The site on the bacterial growth inhibitor PemK poses a problem of mixed chemistry: acidic and basic side chains lie among aliphatic ones, across strands and loops. A nanobody must cover the nonpolar surface without stranding charges away from water.

Target: MGRLSGTIHPTLYGGDRRLDGQLKRGSVVTVAALGDYGKLRPAVVVQSDFFREHPSITLCLITSDLRDTPRFRLTVHPSPENGLQRPSQIMVDKIMTVSRDKMRDVIGRLDDKTMVEVNRTLALWVVLVNLLLPHC

Starting nanobody: QVQLQESGGGLVQPGGSLRLSCAASGDISSIITAGWYRQSPGKQRELVATILRSGDTYHVYSVKGRFTISRENAKNAWYLQMNSLKPEDTGVYYCHAVLRTWTESWGQGTQVTVSS

This is the structural model for those sequences.
Amino acid sequence: MGRLSGTIHPTLYGGDRRLDGQLKRGSVVTVAALGDYGKLRPAVVVQSDFFREHPSITLCLITSDLRDTPRFRLTVHPSPENGLQRPSQIMVDKIMTVSRDKMRDVIGRLDDKTMVEVNRTLALWVVLVNLLLPHC
Amino acid sequence: QVQLQESGGGLVQPGGSLRLSCAASGDISSIITAGWYRQSPGKQRELVATILRSGDTYHVYSVKGRFTISRENAKNAWYLQMNSLKPEDTGVYYCHAVLRTWTESWGQGTQVTVSS
């Protein structure tokens, strides 16, 4: 029985406002666009689960406006699991941090293989692991 | 377009139960996720629970183990079973849907009051 509780110990004073531990890195969510009340945008959570209680959430936006820019966009096909409706791209260059009140719903999650690609592309985008990973 | 109509709210004693229902009409196939929000007096509207097309559910910690979201596709409806109600659960409950066009649809709200 591999029951993953998904529950991180609630904070001593205010943990009851978090979603049940199912919101995690790799979740596909909808967010209110900047200034666009009434329009949502899909995004993938890239924030470490260690910071799950932080009042902000860090995301990469997802678009169905496909471009041939594979160095900072990752193509993902729609599935029941990820909640996307059309072939889409994760825009690693559109990483952003928003207040949690701009997040609406979880609509799905990306598979582990896709998240490995997201992790690699993010590390390159911000030059986070340049000293640890060989190039070429 | 999707129209949502809530029902099932009311007054209940602490420890009691209520079942909220949301009936959806219009372009049902456009619904990606279905859920419930609530708003207590003087507070912001907050997510309570979401159910995905996959059947996966998400609940806020304060209702975990007490509230259960469910869906009945044959009736284009989803429900919030609320057990072990507490005064803190008092508020206006809204059904909510995210649509394929990346827009939202909201119900009009139903009042839930938990009081002796």

Numbering is sequential along each chain, not by an antibody scheme. All structures and outcomes are computed, and none is confirmed by experiment. Each round applies swaps to the binder and compares the result with the baseline, the best design so far.

## Round 1

I32Y+E104L replaces CDR1 Ile32, which rests against target Gln85, and CDR3 Glu104, which contacts target Leu40 and forms a salt bridge with target Arg104. Where these swaps are made, predicted affinity drops sharply. No reliable pose emerges. Leucine cannot pair with arginine, though the bulkier tyrosine may also contribute.

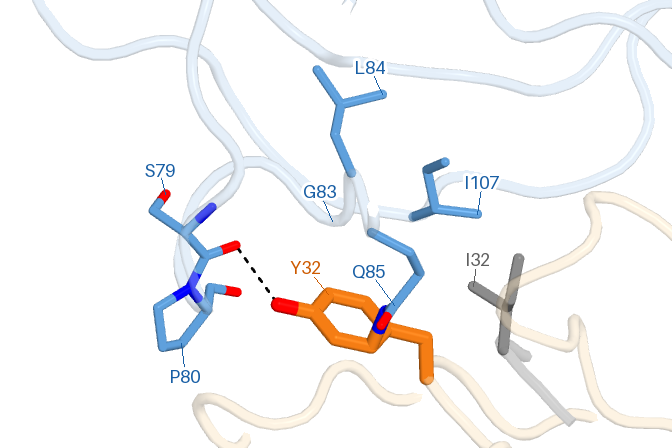
I32Y near target Gln85 and Ile107, with the old side chain gray, the new one orange and target residues blue. The close-ups each come from a single predicted structure, whose polar contacts are dashed; a bond that most other predictions lack is treated as absent in the text.

## Round 2

S54T+Y58V alters CDR2, where Ser54 grazes target Pro80 and Tyr58 lies against target Gln22 and Val106. Assuming the binder acquires both, the complex is predicted to be about as stable as before, and the baseline stands. The pose shifts, Thr54 still grazes Pro80, and Val58 meets target Leu19 and Gln22, perhaps offsetting the lost ring.

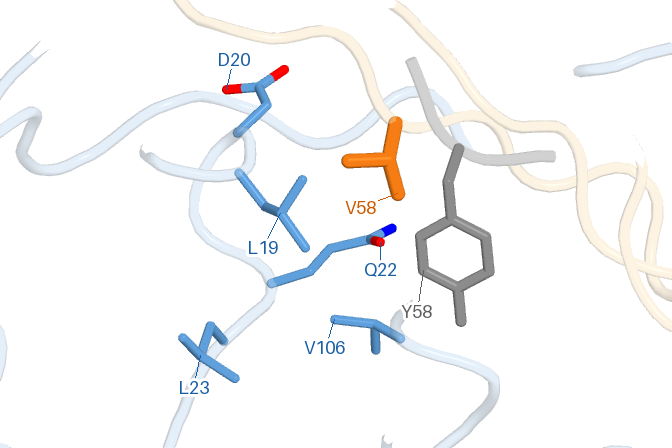
Y58V with target Leu19, Gln22 and Val106.

## Round 3

R53P+T57D+V98S changes Arg53, hydrogen-bonded to target Gln85; Thr57, which lacks a steady partner; and CDR3 Val98, which touches target Leu40 and Asp105. The mutant looks like a large step backward in the model. Its placement is uncertain. Proline may distort CDR2, and serine gives up nonpolar contact.

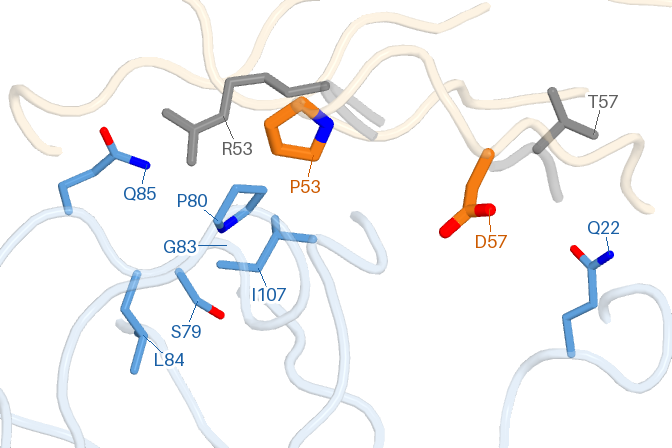
T57D and R53P, overlaid on the earlier pose, near target Gln22 and Gln85.

## Round 4

L52S+Y58I+W102N replaces Tyr58, Leu52 (against target Ile107) and CDR3 Trp102. The tryptophan covers target Thr30, Leu40, Pro42 and Ile107, and its backbone hydrogen-bonds to that of Leu40. With these swaps, predicted affinity falls steeply. No dependable complex is modelled, plausibly because asparagine cannot cover the patch beneath the indole.

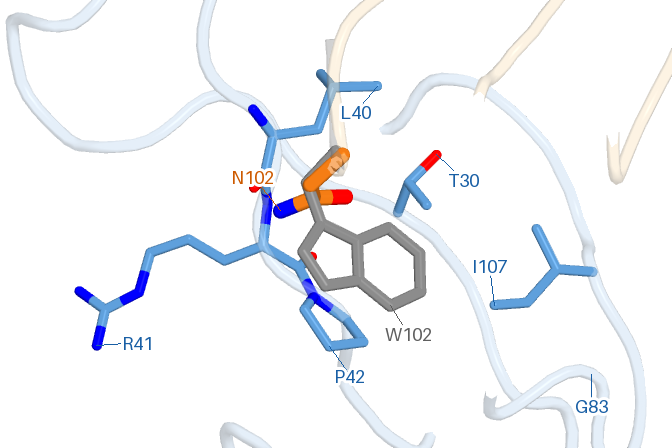
W102N, overlaid on the earlier pose, with target Thr30, Leu40, Pro42 and Ile107.

## Round 5

L52N+R53H+R100E changes Leu52, beside target Ile107, and the two arginines that contact target Gln85. Given all three, computed stability is essentially unchanged, so none is kept. In a shifted pose, Asn52 hydrogen-bonds to the Ile107 backbone, His53 has no steady partner and Glu100 only brushes Gln85. Binder Thr33 settles against target Asp105. Gains and losses may cancel.

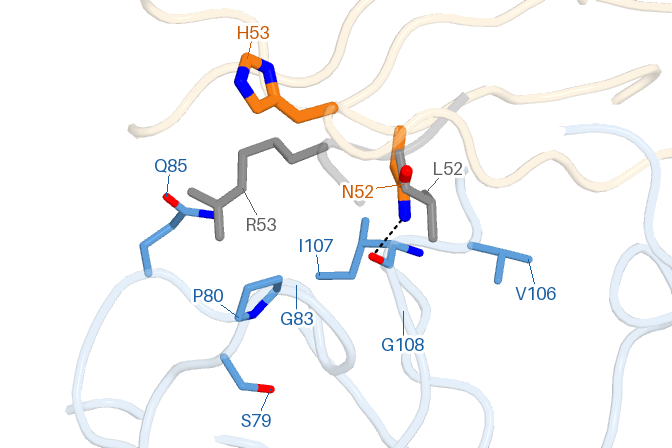
L52N and R53H near target Gln85 and Ile107.

## Round 6

W102E+E104R puts an acid in place of the indole over target Leu40 and reverses the charge facing target Arg104. The mutant looks like a major setback in the prediction. No pose is trustworthy. A carboxylate on a nonpolar patch and repulsion between arginines are both plausible causes.

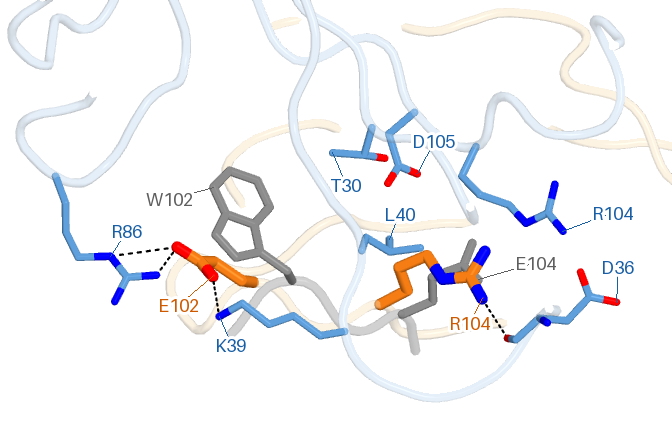
W102E and E104R with target Thr30, Leu40 and Arg104.

## Round 7

Y58T+R100E+T103R replaces Tyr58 (against target Gln22 and Val106), Arg100 (against target Gln85) and CDR3 Thr103, which skims target Lys39. Where these swaps are made, predicted affinity climbs, and all three enter the baseline.

The pose shifts. Thr58 meets target Leu19 and Gln22, Glu100 brushes Gln85, and Arg103 reaches lightly along the target loop from Asp36 to Lys39. Binder Glu104 gains a backbone-to-backbone hydrogen bond with target Gly38, while binder Thr33 leaves target Ile107. Closer engagement of that loop may explain the gain, though no swap is isolated.

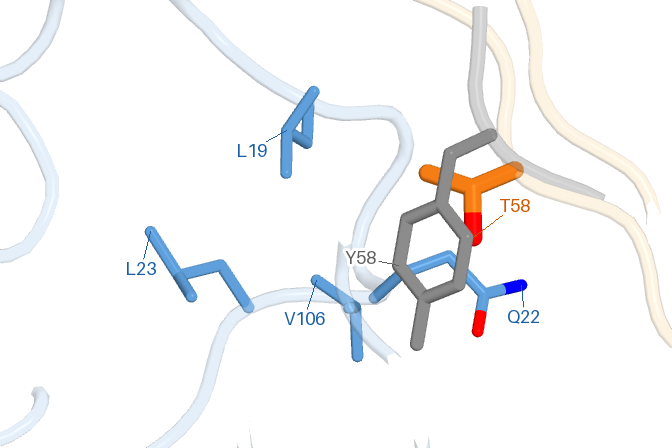
Y58T with target Leu19, Gln22 and Val106.

## Round 8

T50N+V98I changes CDR2 Thr50, which touches target Asp105, and Val98, now resting on target Leu40. Assuming the binder acquires both, the modelled complex is much more stable, and this becomes the baseline. With another shift in pose, Asn50 adds a hydrogen bond to Asp105, and Ile98 spans target Thr30, Leu40 and Asp105. The amide suits a carboxylate partner, and isoleucine's extra carbon probably fills spare room.

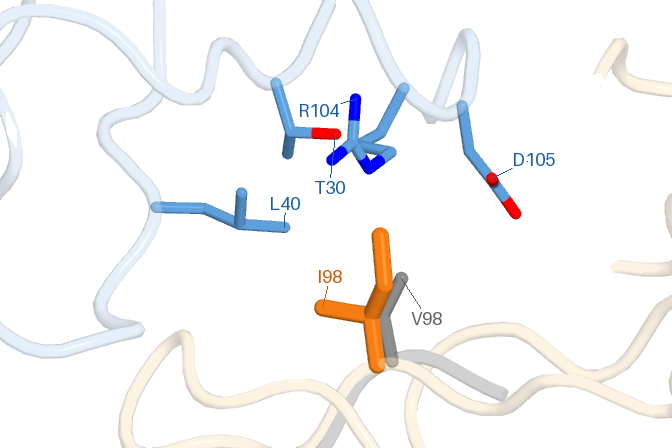
V98I with target Thr30, Leu40 and Asp105.

## Round 9

L52I+W102Y+E104N alters the residues facing target Ile107, the Leu40 patch and Arg104, respectively. The mutant looks far weaker in the model, with no credible docking. Although the swaps seem mild, tyrosine covers less than tryptophan and asparagine cannot form a salt bridge; either could matter.

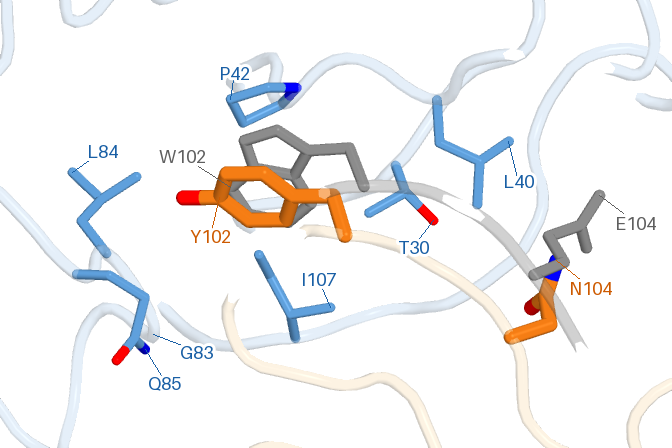
W102Y and E104N near target Thr30, Leu40 and Pro42.

## Round 10

N50R+T58K+T101D replaces Asn50, bonded to target Asp105, and two threonines: Thr58 now grazes target Asp20, and Thr101 grazes target Lys39. With these swaps, predicted affinity plunges. The binder has no well-defined placement. Each new charge nominally complements its neighbor, but arginine may be too long for the space beside Asp105.

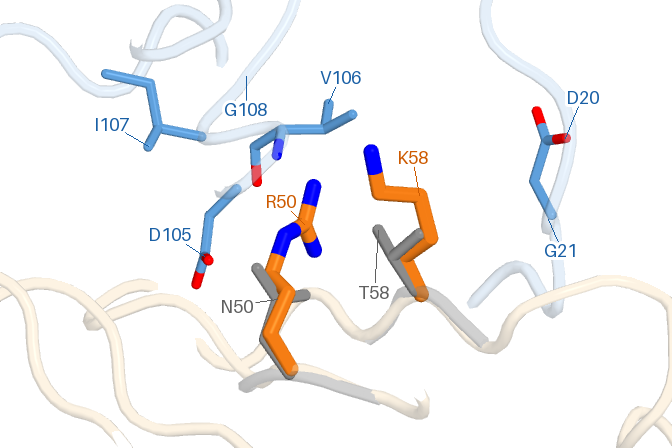
T58K and N50R, overlaid on the earlier pose, near target Asp20 and Asp105.

## Round 11

I32H+N50T+E104W changes the residues contacting target Gln85, Asp105 and Arg104, respectively. Given these swaps, the complex is expected to be far less stable, and its geometry is unresolved. Thr50 already supported a pose in the starting design, so suspicion falls more on the lost salt bridge or on His32.

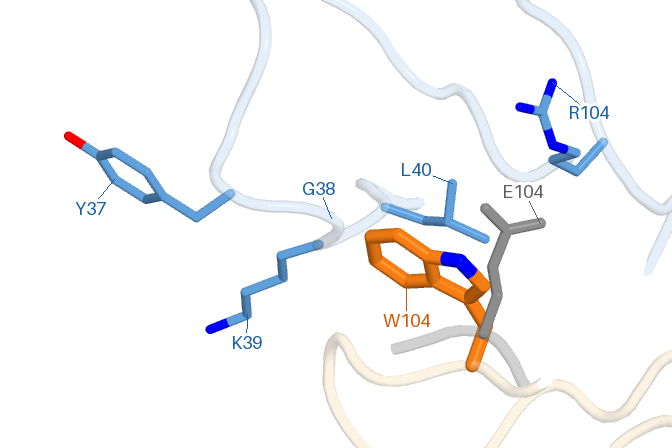
E104W, overlaid on the earlier pose, with target Leu40 and Arg104.

## Round 12

T33L+W102G replaces CDR1 Thr33, which hydrogen-bonds to target Asp105 and again touches Ile107, and Trp102 over the Leu40 patch. The mutant looks like a long step backward computationally. No convincing pose remains, probably because one swap removes a hydroxyl from beside the aspartate and the other removes the entire indole.

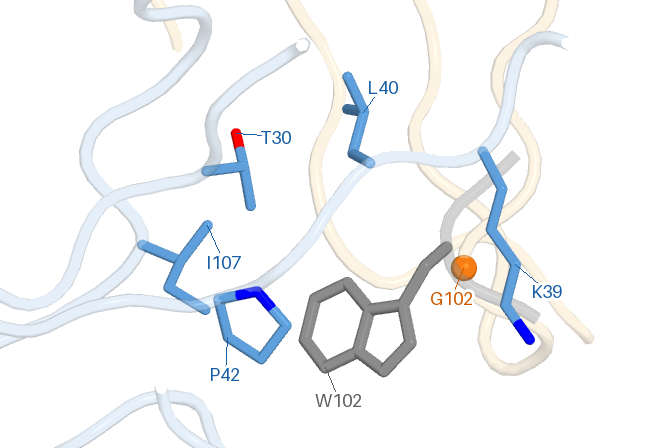
W102G, overlaid on the earlier pose, with target Leu40, Pro42 and Ile107.

## Round 13

T58K+I98M+E100K changes Ile98, seated against target Thr30, Leu40 and Asp105, and two residues that only skim target Asp20 and Gln85. Where these swaps are made, predicted affinity drops heavily. Without a reliable pose, the cause is unclear. Flexible methionine may fit less well than a branched side chain, but Lys58 also appears in round 10.

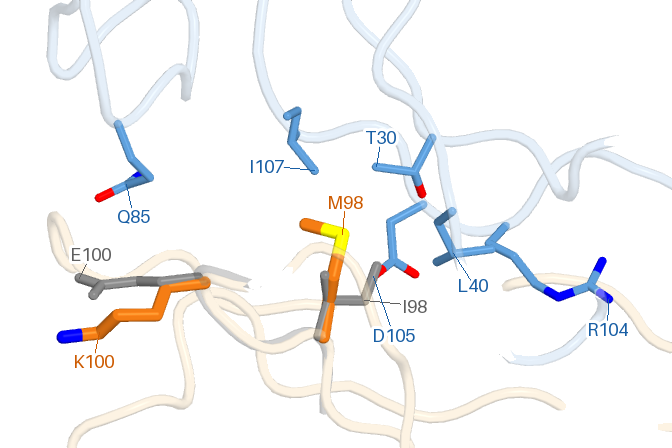
I98M and E100K with target Thr30, Leu40, Gln85 and Asp105.

## Round 14

L52F+H96R+E104Y replaces Leu52 (against target Ile107), CDR3 His96 (now lightly touching target Asp105) and Glu104 (paired with target Arg104). Assuming the binder acquires them, the modelled complex is much less stable. No pose is secure. The salt bridge is again impossible, and three larger side chains may crowd the interface.

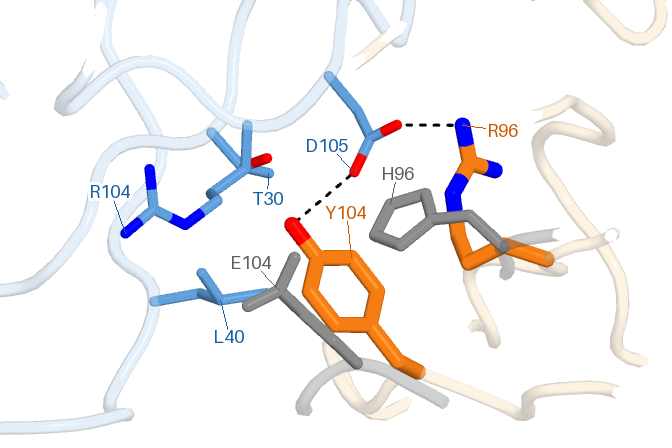
E104Y and H96R with target Leu40, Arg104 and Asp105.

## Round 15

L52V+T57S+T58Y changes Leu52, against target Ile107; Thr57, without a steady partner; and Thr58, which grazes target Asp20. The mutant looks like an improvement in the model and becomes the baseline.

Val52 keeps the Ile107 contact, Ser57 brushes target Arg18 and Gly21, and the restored Tyr58 lies against target Gly21 and Val106. As the pose shifts, binder Asp56 forms a salt bridge with target Arg17, and binder Trp106 meets target Arg104. Binder His96 hydrogen-bonds to target Asp105, while Asn50 loses its bond there. The benefit may come from this reseating as a whole.

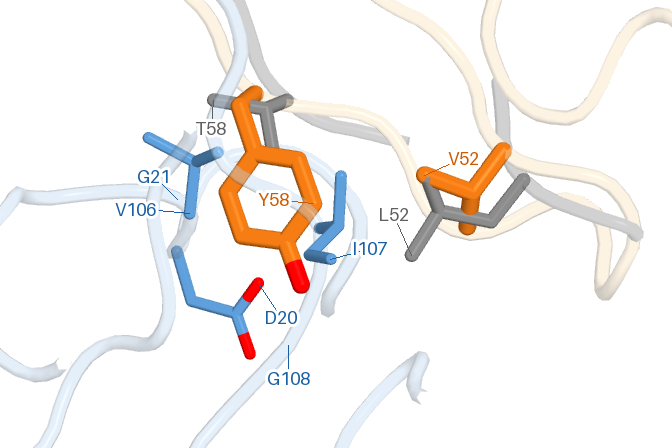
T58Y and L52V with target Gly21, Val106 and Ile107.

## Round 16

W102G+E104H replaces Trp102, whose contacts now include target Lys39, and Glu104, still paired with target Arg104. With both swaps, predicted affinity falls severely. No firm pose is found, suggesting that the added CDR2 contacts cannot compensate for losing the indole and the acid together.

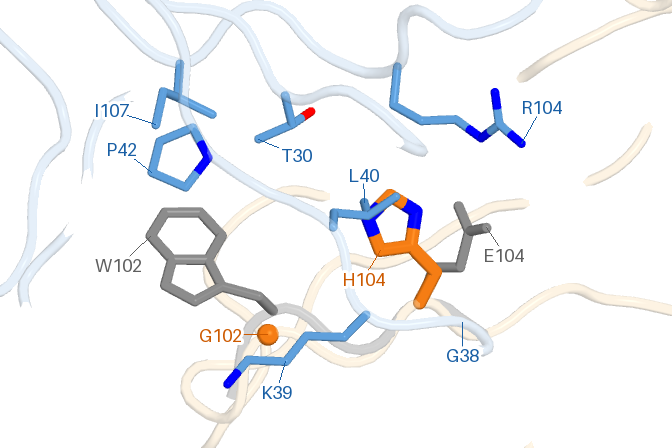
W102G and E104H, overlaid on the earlier pose, with target Leu40, Pro42 and Arg104.

## Round 17

N50R+Y58F+R103K changes Tyr58, against target Gly21 and Val106, and two hydrogen-bonding residues. Asn50, beside target Asp105, now bonds to the Val106 backbone; Arg103 bonds to the backbone of target Tyr37 and contacts Lys39. Given these swaps, computed stability is far lower, and the placement is unreliable. Arg50 is the least conservative change and recalls round 10, although the other two could contribute.

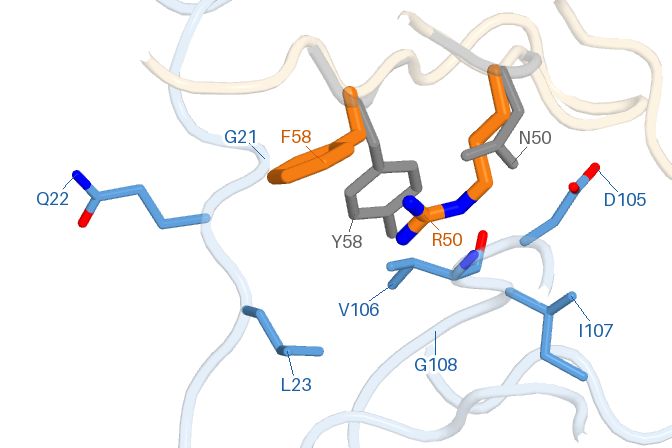
N50R and Y58F, overlaid on the earlier pose, near target Gly21, Asp105 and Val106.

## Round 18

W102I+E104Y again replaces the indole over target Leu40 and the acid paired with target Arg104. The mutant looks much worse in the prediction, with no settled pose. Isoleucine is nonpolar but lacks the ring's breadth, and tyrosine lacks the charge, so either loss could be responsible.

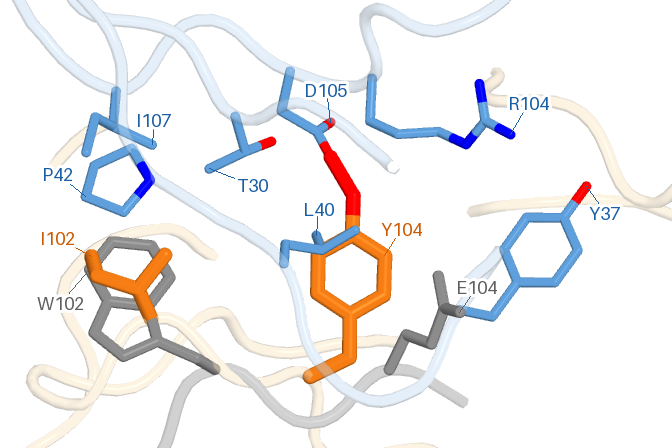
W102I and E104Y with target Leu40, Pro42, Arg104 and Ile107.

## What the predictions favor

The best design is that of round 15, carrying T50N+L52V+T57S+V98I+R100E+T103R relative to the start. Its interface is modelled with confidence, and its predicted binding is far better than that of the starting nanobody.

Final nanobody: QVQLQESGGGLVQPGGSLRLSCAASGDISSIITAGWYRQSPGKQRELVANIVRSGDSYHVYSVKGRFTISRENAKNAWYLQMNSLKPEDTGVYYCHAILETWRESWGQGTQVTVSS

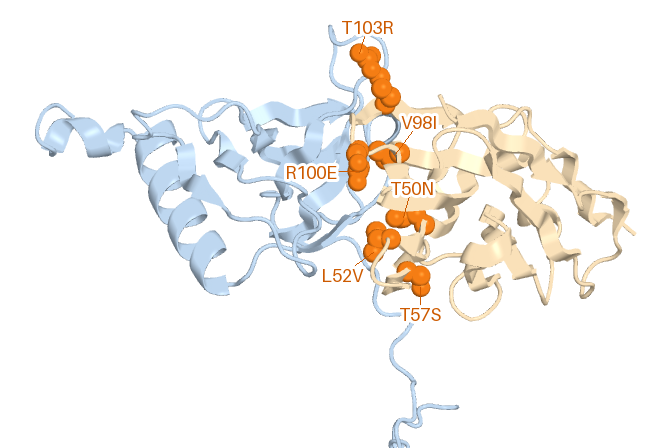
The final complex, with the target pale blue, the binder pale orange and side chains that differ from the start as orange spheres.

The predictions favor a broad aromatic at binder position 102, covering target Thr30, Leu40, Pro42 and Ile107, and an acid at 104 facing target Arg104. Every variant lacking Trp102 or Glu104 fares far worse, although neither is ever swapped alone. Nearby, the favored designs have a branched aliphatic, Ile98, against target Leu40, and Arg103 reaching the backbone of target Tyr37.

Target Asp105 appears to suit neutral polar neighbors: binder Thr33, His96 and framework Tyr37 hydrogen-bond to it, with Asn50 alongside. At the margins, binder Ile32 and Arg53 meet target Gln85, Asp56 pairs with target Arg17, and framework Gln44 bonds to target Asp101. Binder positions 52 and 58 are more permissive, with valine and tyrosine in the best design.

The predictions argue against shrinking Trp102, neutralizing or reversing the charge of Glu104, or introducing arginine at 50 or 96 or lysine at 58 merely because a target aspartate is close. Each caution rests on combined swaps.